Thioredoxin-like folds pose an awkward problem for a binder. The surface around the active-site motif offers a greasy patch built around an exposed tryptophan, but it is ringed by loops whose backbone polar groups also want partners, with positively charged side chains close by. A binder has to satisfy all three without letting one spoil another.

The target here is a thioredoxin fold domain-containing protein from Bacteroidales, and the binder is a 78-residue minibinder. Everything said here about structure or binding comes from computational prediction, not from measurement.

Target sequence: MEQFAEKIGFILEQDTSFHFKGNRPAVVDFNATWCGPCRKLAPILDELAKQFKGKVDFYSVDVDKNKPLAQALQVRSVPFLVFFPKKGTPKTLTGLYPKEVIAKKINEILLGK

Starting binder sequence: LREQLRLLRDPRFPAERLAATARELVREFARRAGDTENARMHVANFEEMIDELADEKRRGKGPDTSKLANGLEFHLLN

Modelled complex:
């Protein structure tokens, strides 16, 4: 996964939003090294990144290394997934879920299926 | 809570107090988070980290407590 900050340019507007400038829909995984469930989610997201290659980009954000971004998005628990459609309001998912559940969310939220 | 988190990061904090102090913070996390699967997984992970770090400190190895402290801080102080 590519670094989120390098790819998209971050603008915090009054702690309520920022502009996602990527060319494709994206999934952003907010995680931490102390997070056991995050370590279980990582291989699932690797598989999904391969499955949706070319259609959906996947990013990883360490909340300890990106505190302003985590605070702006009000990340209070990890794992925390944010689904960024090309247009419209991002959707979120908190906690560890099976690959199939996350894949369904990707199709519905990001790909219109 | 800030003082206890600072003590966990202090390399001079006694090994015999490290585990007790950290477990007090884990109990507070559990109280705030409620009884969910995600919270139980975090508690189990924190407890394992505490056991490992306390053992390392008793052996004089000077453990890196930053992951433990960061995780507890994240949940308790935002």
């Amino acid at each position: 996964m590519e670094q989120f900050a390098e790819k998209i340019g971050f603008i915090l507007e009054q702690d309520t939003s920022f502009h996602f400038k990527g060319n494709r829909p994206a999934v952003v995984d907010f995680n931490a090294t102390w997070c056991g469930p995050c370590r279980k989610l990582a291989p699932i997201l690797d598989e999904l990144a391969k499955q949706f290659k070319g259609k959906v980009d996947f990013y990883s954000v360490d909340v300890d290394k990106n505190k302003p971004l985590a605070q702006a998005l009000q990340v209070r628990s990890v794992p925390f997934l944010v689904f960024f459609p090309k247009k419209g309001t991002p959707k979120t998912l908190t906690g560890l879920y099976p690959k199939e559940v996350i894949a369904k969310k990707i199709n519905e939220i990001l790909l219109g299926k | 809570l800030r003082e206890q988190l600072r003590l966990l990061r202090d390399p001079r904090f006694p090994a015999e107090r490290l585990a007790a102090t950290a477990r007090e913070l884990v109990r507070e996390f559990a109280r705030r988070a409620g009884d969910t699967e995600n919270a139980r997984m975090h508690v189990a992970n924190f407890e394992e980290m505490i056991d490992e770090l306390a053992d390392e400190k008793r052996r004089g190895k000077g453990p890196d407590t930053s992951k433990l402290a960061n995780g507890l801080e994240f949940h308790l102080l935002n």

The site centers on target W34, C35 and P37, with the V75 to V78 loop alongside. Binder helices 3 and 4 cover it. Each variant below is made from the running best, which at first is the starting design.

## Variant 1: F74->L

F74 sits in binder helix 4 and has the broadest contact of any binder side chain, touching target W34, V63, V75, R76, S77 and V78. The replacement keeps it nonpolar but removes the ring. Versus the running best, F74->L is predicted to bind worse. The model gives no reliable placement for L74, so there are no new contacts to read. A likely reason is that leucine is smaller and lacks the aromatic face that can stack near W34. F74 stays.

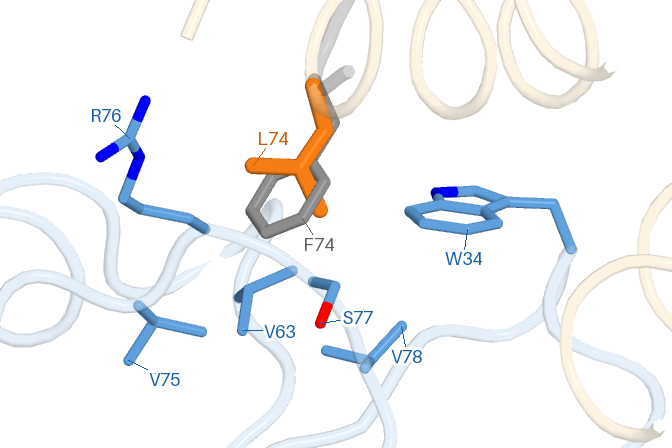
Close-up of F74->L, old side chain gray, new one orange, and target residues W34, V63, V75, R76, S77 and V78 in blue. These views use one predicted model apiece and draw its polar contacts as dashes; the text goes by what most predictions agree on, which may be fewer bonds.

## Variant 2: M49->R

M49, in binder helix 3, only grazes target W34. The replacement trades a flexible nonpolar side chain for a long, positively charged one. It is through M49->R that the binder is modified, and its predicted affinity for the target falls. R49 has no dependable position in the model. Placing a charge beside a tryptophan is probably unfavorable here. M49 stays.

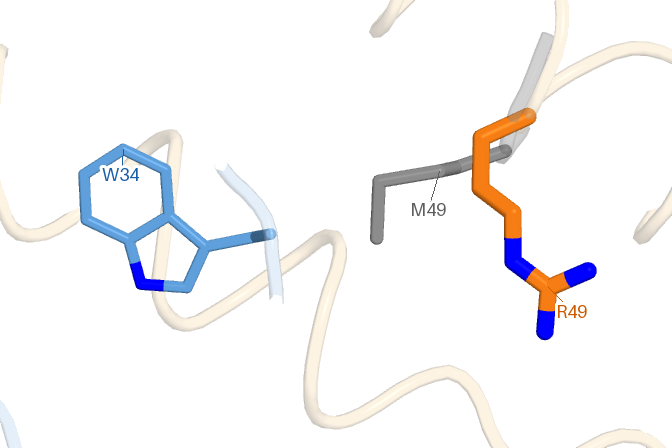
Close-up of M49->R beside target W34.

## Variant 3: H75->F

H75, in helix 4 next to F74, rests against target W34. Phenylalanine keeps a ring at this position but drops the polar nitrogens. When H75->F is introduced into the running best, predicted binding to the target improves. F75 still packs against W34 and now reaches S77 as well. The likely gain is a greasier aromatic surface against the tryptophan. F75 is carried forward.

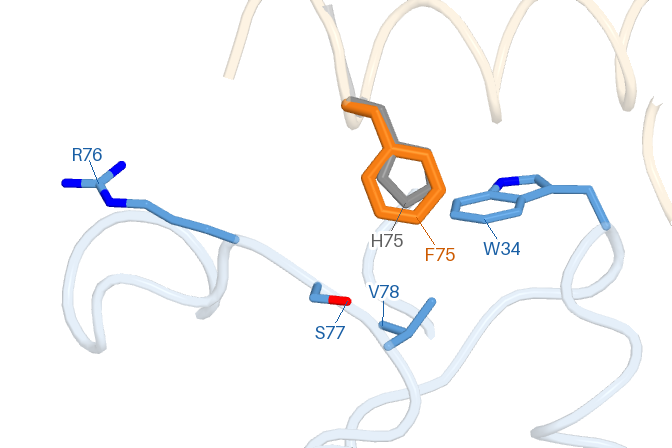
Close-up of H75->F with target residues W34, R76, S77 and V78.

## Variant 4: H42->K/M49->A

Two replacements in helix 3. In the running best, H42 packs against target C35, P37 and V78 and hydrogen-bonds to the backbone of V78, while M49 lightly touches W34. Once H42->K/M49->A is introduced, the modelled interaction between this binder and the target weakens greatly. Neither new residue is placed with confidence. Lysine brings charge and loses the ring, and alanine is much smaller, but the pair can't be separated here. Both are dropped.

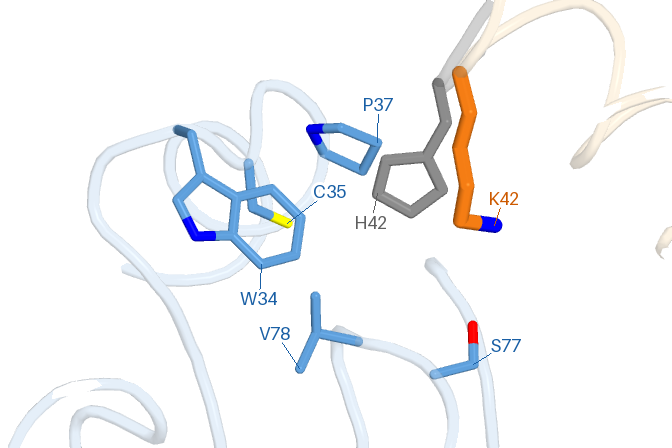
Close-up of H42->K, laid onto the earlier design's pose, with target residues W34, C35, P37, S77 and V78.

## Variant 5: H42->L/F74->Y

H42 is changed again, this time to a nonpolar side chain, and F74 gains a hydroxyl. The old residues make the contacts already described: H42 with C35, P37 and V78, F74 with W34 and the V75 to V78 loop. Relative to the running best, H42->L/F74->Y weakened the computed association with the target. L42 keeps only P37. Y74 keeps W34 and V63 and hydrogen-bonds to the backbone of V75. Binder N38 and N45 pick up new contacts, yet these don't make up the difference. Lost packing is a plausible cause, though neither replacement can be blamed alone. Neither is kept.

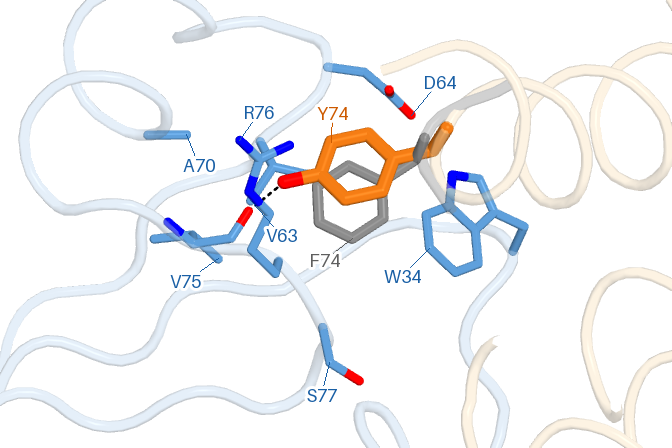
Close-up of F74->Y with target residues W34, V63, D64, A70, V75, R76 and S77.

## Variant 6: F46->W

F46, in helix 3, packs against target W34. Tryptophan is also aromatic, but larger. Predicted binding by the F46->W variant trails that of the running best. W46 now makes only slight contact with W34, and binder M49 moves in against it instead. The extra bulk may simply not fit as well. F46 stays.

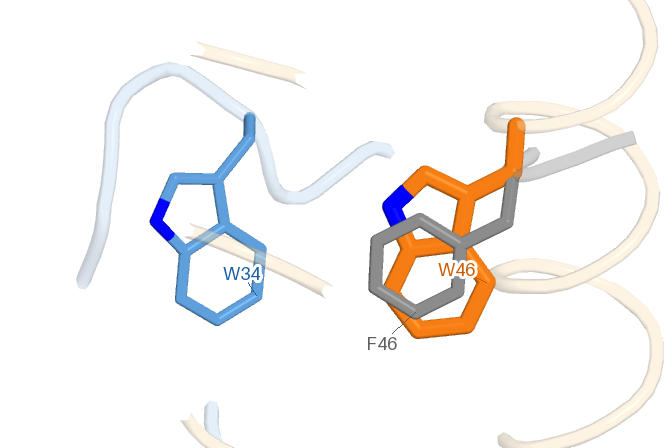
Close-up of F46->W beside target W34.

## Variant 7: M41->L

M41, in helix 3, packs against target P37 and L96. Leucine is similar in size and equally nonpolar. Versus the running best, M41->L is predicted to bind about equally well. L41 touches the same two residues, which fits a swap between two similar greasy side chains. With nothing gained, M41 stays in the running best.

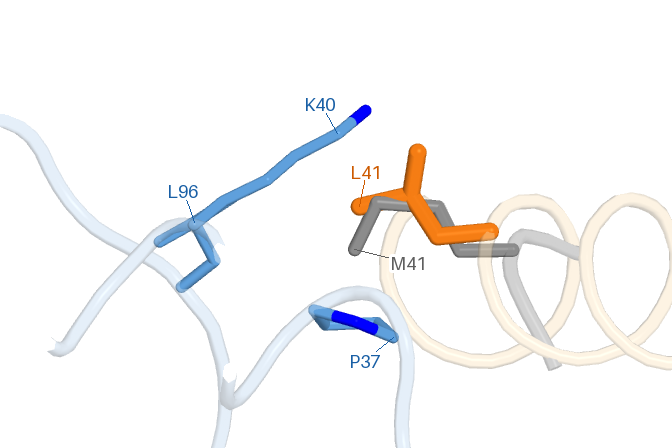
Close-up of M41->L with target residues P37, K40 and L96.

## Variant 8: K67->H/F75->K

Both positions are in helix 4. Binder K67 touches target T33 and W34, and F75 packs against W34 and S77. It is through K67->H/F75->K that the binder is modified, and its predicted affinity for the target falls sharply. Neither new side chain settles into a trustworthy position. Replacing an aromatic ring with a charged chain against W34 is a likely contributor, but the histidine came along with it. Both are dropped.

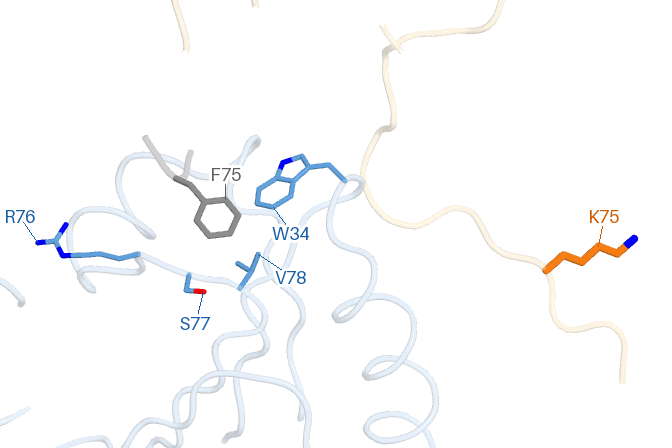
Close-up of F75->K, laid onto the earlier design's pose, with target residues W34, R76, S77 and V78.

## Variant 9: N38->L

N38, in helix 3, hydrogen-bonds to target S77. Leucine can't do that with its side chain, but it offers a nonpolar surface. When N38->L is introduced into the running best, predicted binding to the target improves. L38 packs against P37 and G95. The inference is that greasy contact is worth more here than the single polar one it replaces. L38 is carried forward.

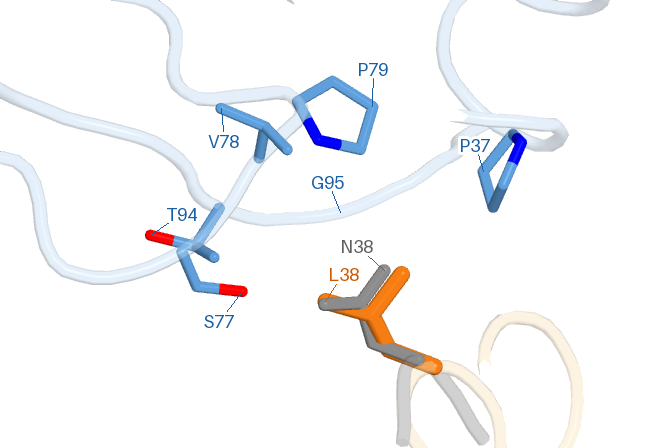
Close-up of N38->L with target residues P37, S77, V78, P79, T94 and G95.

## Variant 10: F46->L/F74->Y

F46 packs against target W34, and F74 covers W34, V63, V75, R76 and S77. One ring is removed and the other gains a hydroxyl. Once F46->L/F74->Y is introduced, the modelled interaction between this binder and the target weakens greatly. Neither residue can be placed reliably. Less aromatic surface around W34 would fit this result, though the two effects remain entangled. Both phenylalanines stay.

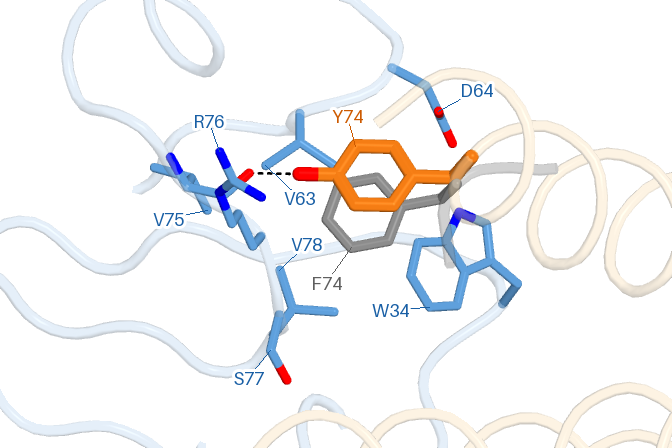
Close-up of F74->Y with target residues W34, V63, D64, V75, R76, S77 and V78.

## Variant 11: G71->R

G71, in helix 4, comes close to target W34 but hardly contacts it. Arginine is the opposite of glycine: long and charged. Relative to the running best, G71->R greatly weakened the predicted association with the target. R71 has no credible position in the model. A large side chain probably can't be accommodated where glycine sits so near the target. G71 stays.

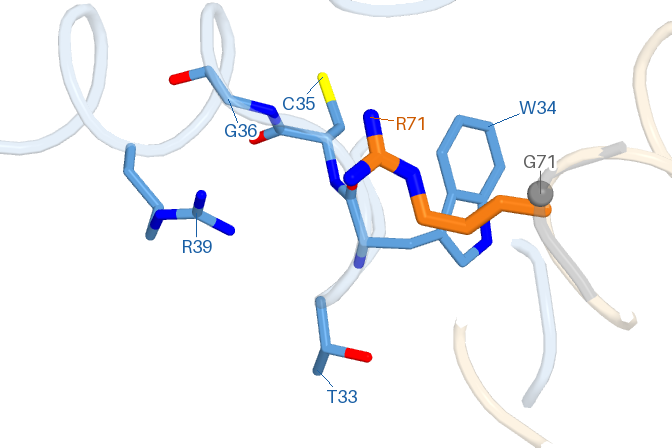
Close-up of G71->R, laid onto the earlier design's pose, with target residues T33, W34, C35, G36 and R39.

## Variant 12: L38->Y/F74->L

L38 packs against target P37 and G95, and F74 makes its usual wide contact around W34 and the V75 loop. Predicted binding by the L38->Y/F74->L variant trails far behind that of the running best. The model is unsure of both new side chains. F74->L already looked unfavorable alone in the starting design, so it may contribute here, but what tyrosine does at 38 can't be isolated. Neither is kept.

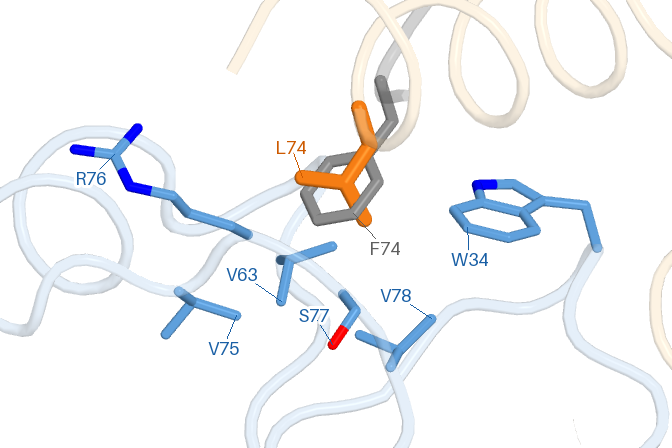
Close-up of F74->L with target residues W34, V63, V75, R76, S77 and V78.

## Variant 13: N45->D

N45, in helix 3, hydrogen-bonds to the backbone of target W34 and to the side chain of R39. Aspartate is nearly the same size but negatively charged. Versus the running best, N45->D is predicted to bind better. D45 hydrogen-bonds to the backbone of G36 instead, and binder E73 forms a salt bridge with target K67. The direct R39 bond is gone, so the contacts don't fully explain the gain; a negative charge near target R39 and K40 may help. D45 is carried forward.

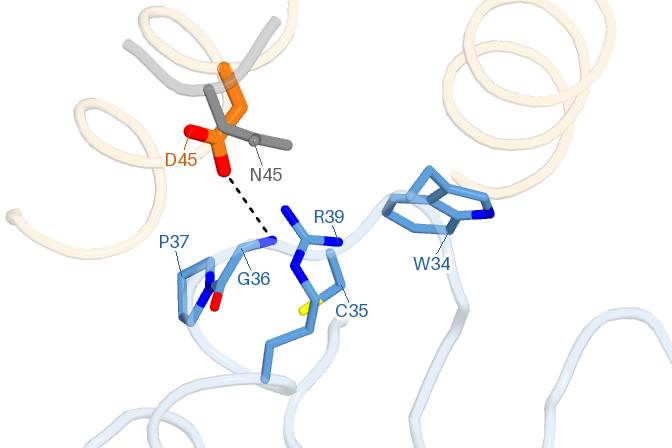
Close-up of N45->D with target residues W34, C35, G36, P37 and R39.

## Variant 14: M41->F

M41 now packs against target P37 alone. Phenylalanine stays nonpolar but is bulkier and stiffer. It is through M41->F that the binder is modified, and its predicted affinity for the target falls. F41 still packs against P37 and H42 gains C35, but the salt bridge between binder E73 and target K67 disappears. The stiff ring may suit this spot less than a flexible chain. M41 stays.

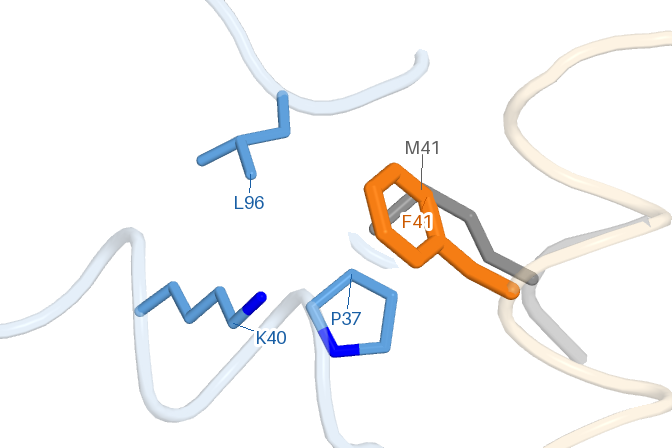
Close-up of M41->F with target residues P37, K40 and L96.

## Variant 15: H42->M

H42 packs against target P37 and V78 and hydrogen-bonds to the backbone of V78. Here it changes alone. When H42->M is introduced into the running best, predicted binding to the target declines sharply. M42 packs against W34, C35 and P37, so it has plenty of greasy contact, but the V78 hydrogen bond is lost, as is the E73 salt bridge. The likely lesson is that this position needs its polar group as well as its packing. H42 stays.

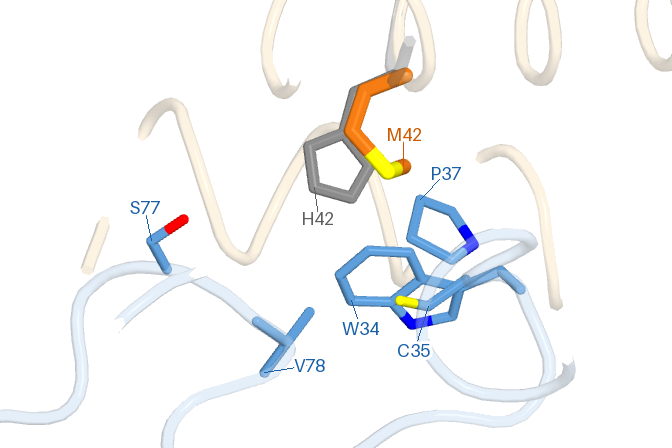
Close-up of H42->M with target residues W34, C35, P37, S77 and V78.

## Variant 16: E47->A/N78->Q

E47, in helix 3, has no steady contact with the target. N78, the last residue, in a loop, hydrogen-bonds to the backbone of target V75. Once E47->A/N78->Q is introduced, the modelled interaction between this binder and the target strengthens. A47 still has no steady contact. Q78 hydrogen-bonds to the backbone of R76 and packs against it, and H42 regains C35. Glutamine's extra length may help it reach R76, but the pair shares the credit. Both are carried forward.

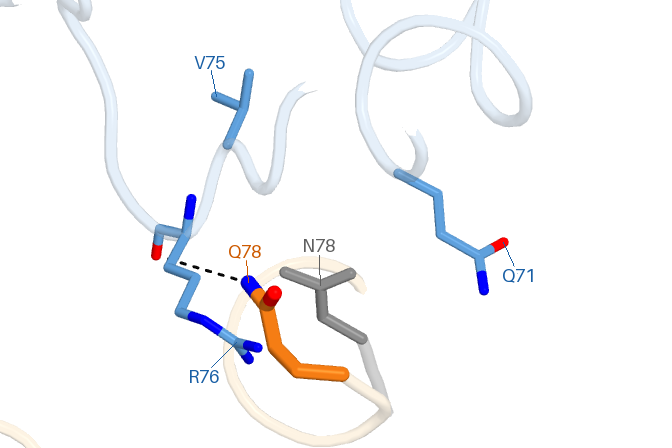
Close-up of N78->Q with target residues Q71, V75 and R76.

## Variant 17: E73->L

E73, in helix 4, lies near target K67 with only slight contact. Leucine removes the negative charge. Relative to the running best, E73->L greatly weakened the predicted association with the target. L73 still just grazes K67, so the contacts alone don't account for so large a drop. Losing a negative charge near a lysine is the plainest explanation. E73 stays.

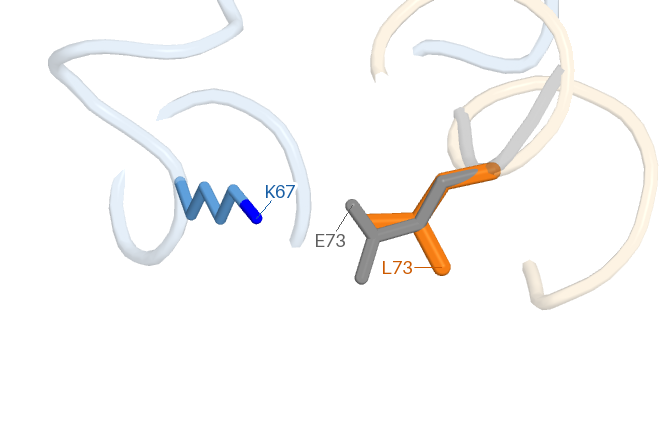
Close-up of E73->L beside target K67.

## Variant 18: F74->W

F74 again touches target W34, V63, V75, R76, S77 and V78. Tryptophan tests a larger aromatic. Predicted binding by the F74->W variant trails that of the running best. W74 keeps most of these contacts but loses V78, and binder H42, N70 and Q78 each lose a packing contact, while binder K67 gains one with W34. The larger ring probably disturbs its neighbors. F74 stays.

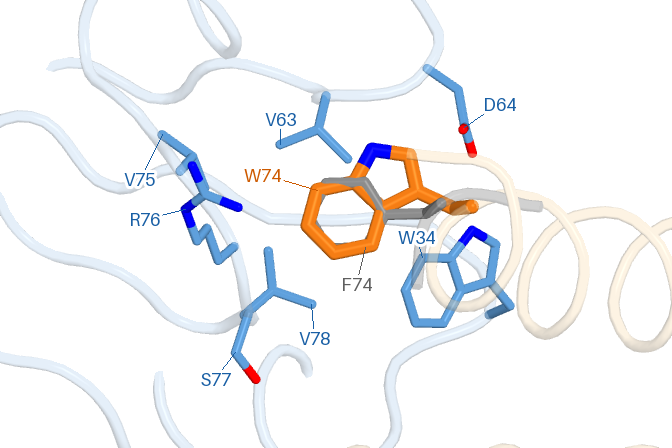
Close-up of F74->W with target residues W34, V63, D64, V75, R76, S77 and V78.

## Variant 19: F75->M

F75 packs against target W34 and S77. Methionine stays nonpolar but isn't aromatic. Versus the running best, F75->M is predicted to bind worse. M75 keeps W34 but loses S77, and H42 loses C35. The missing ring is the likely reason. F75 stays.

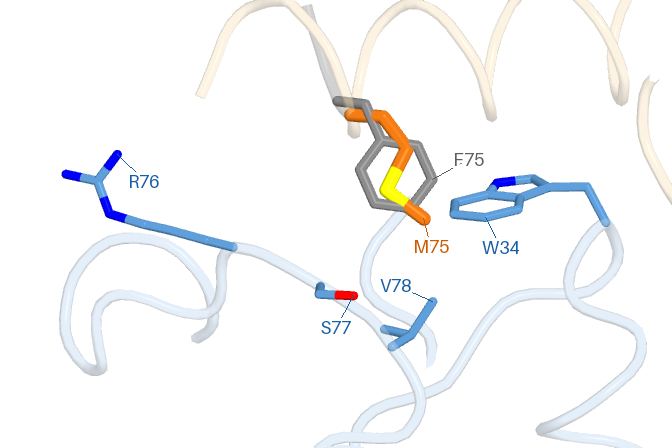
Close-up of F75->M with target residues W34, R76, S77 and V78.

## Where it ends up

The overall best is the starting design plus H75->F, N38->L, N45->D and E47->A/N78->Q, and it is predicted to bind far better than the start.

Final binder sequence: LREQLRLLRDPRFPAERLAATARELVREFARRAGDTELARMHVADFAEMIDELADEKRRGKGPDTSKLANGLEFFLLQ

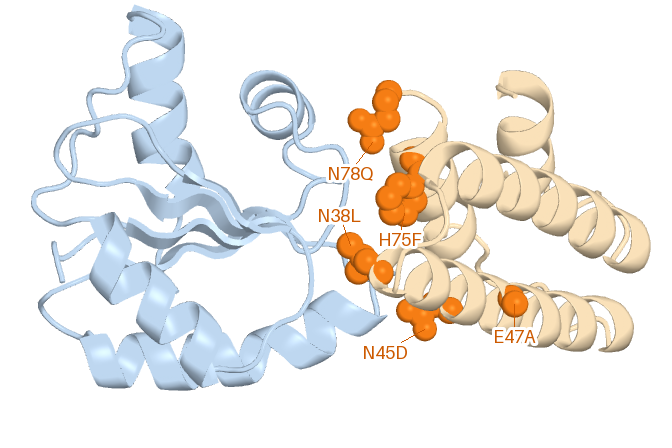
The whole final complex, target pale blue and binder pale orange, with the side chains that differ from the start shown as orange spheres.

## What this target wants from a binder

The predictions favor an aromatic cluster around target W34. Phenylalanine is the best residue tried at binder 74, where leucine and tryptophan each do worse alone, and at 75, where it beats histidine and methionine. It also beats tryptophan at 46. Tyrosine at 74 was only tried alongside other changes, so its own effect is open.

Near target P37, the predictions favor nonpolar side chains: leucine over asparagine at 38, and methionine or leucine over phenylalanine at 41. Position 42 is different. Histidine both packs and hydrogen-bonds to the V78 backbone, and methionine, which only packs, fares far worse.

Negative charge looks useful at 45, and at 73 near target K67. At the C-terminal end, glutamine at 78 is a reasonable choice, though its benefit isn't separated from that of alanine at 47. What to avoid is arginine beside W34, at 49 or 71. Lysine at 42 or 75 also looks risky, but it was only tested in pairs.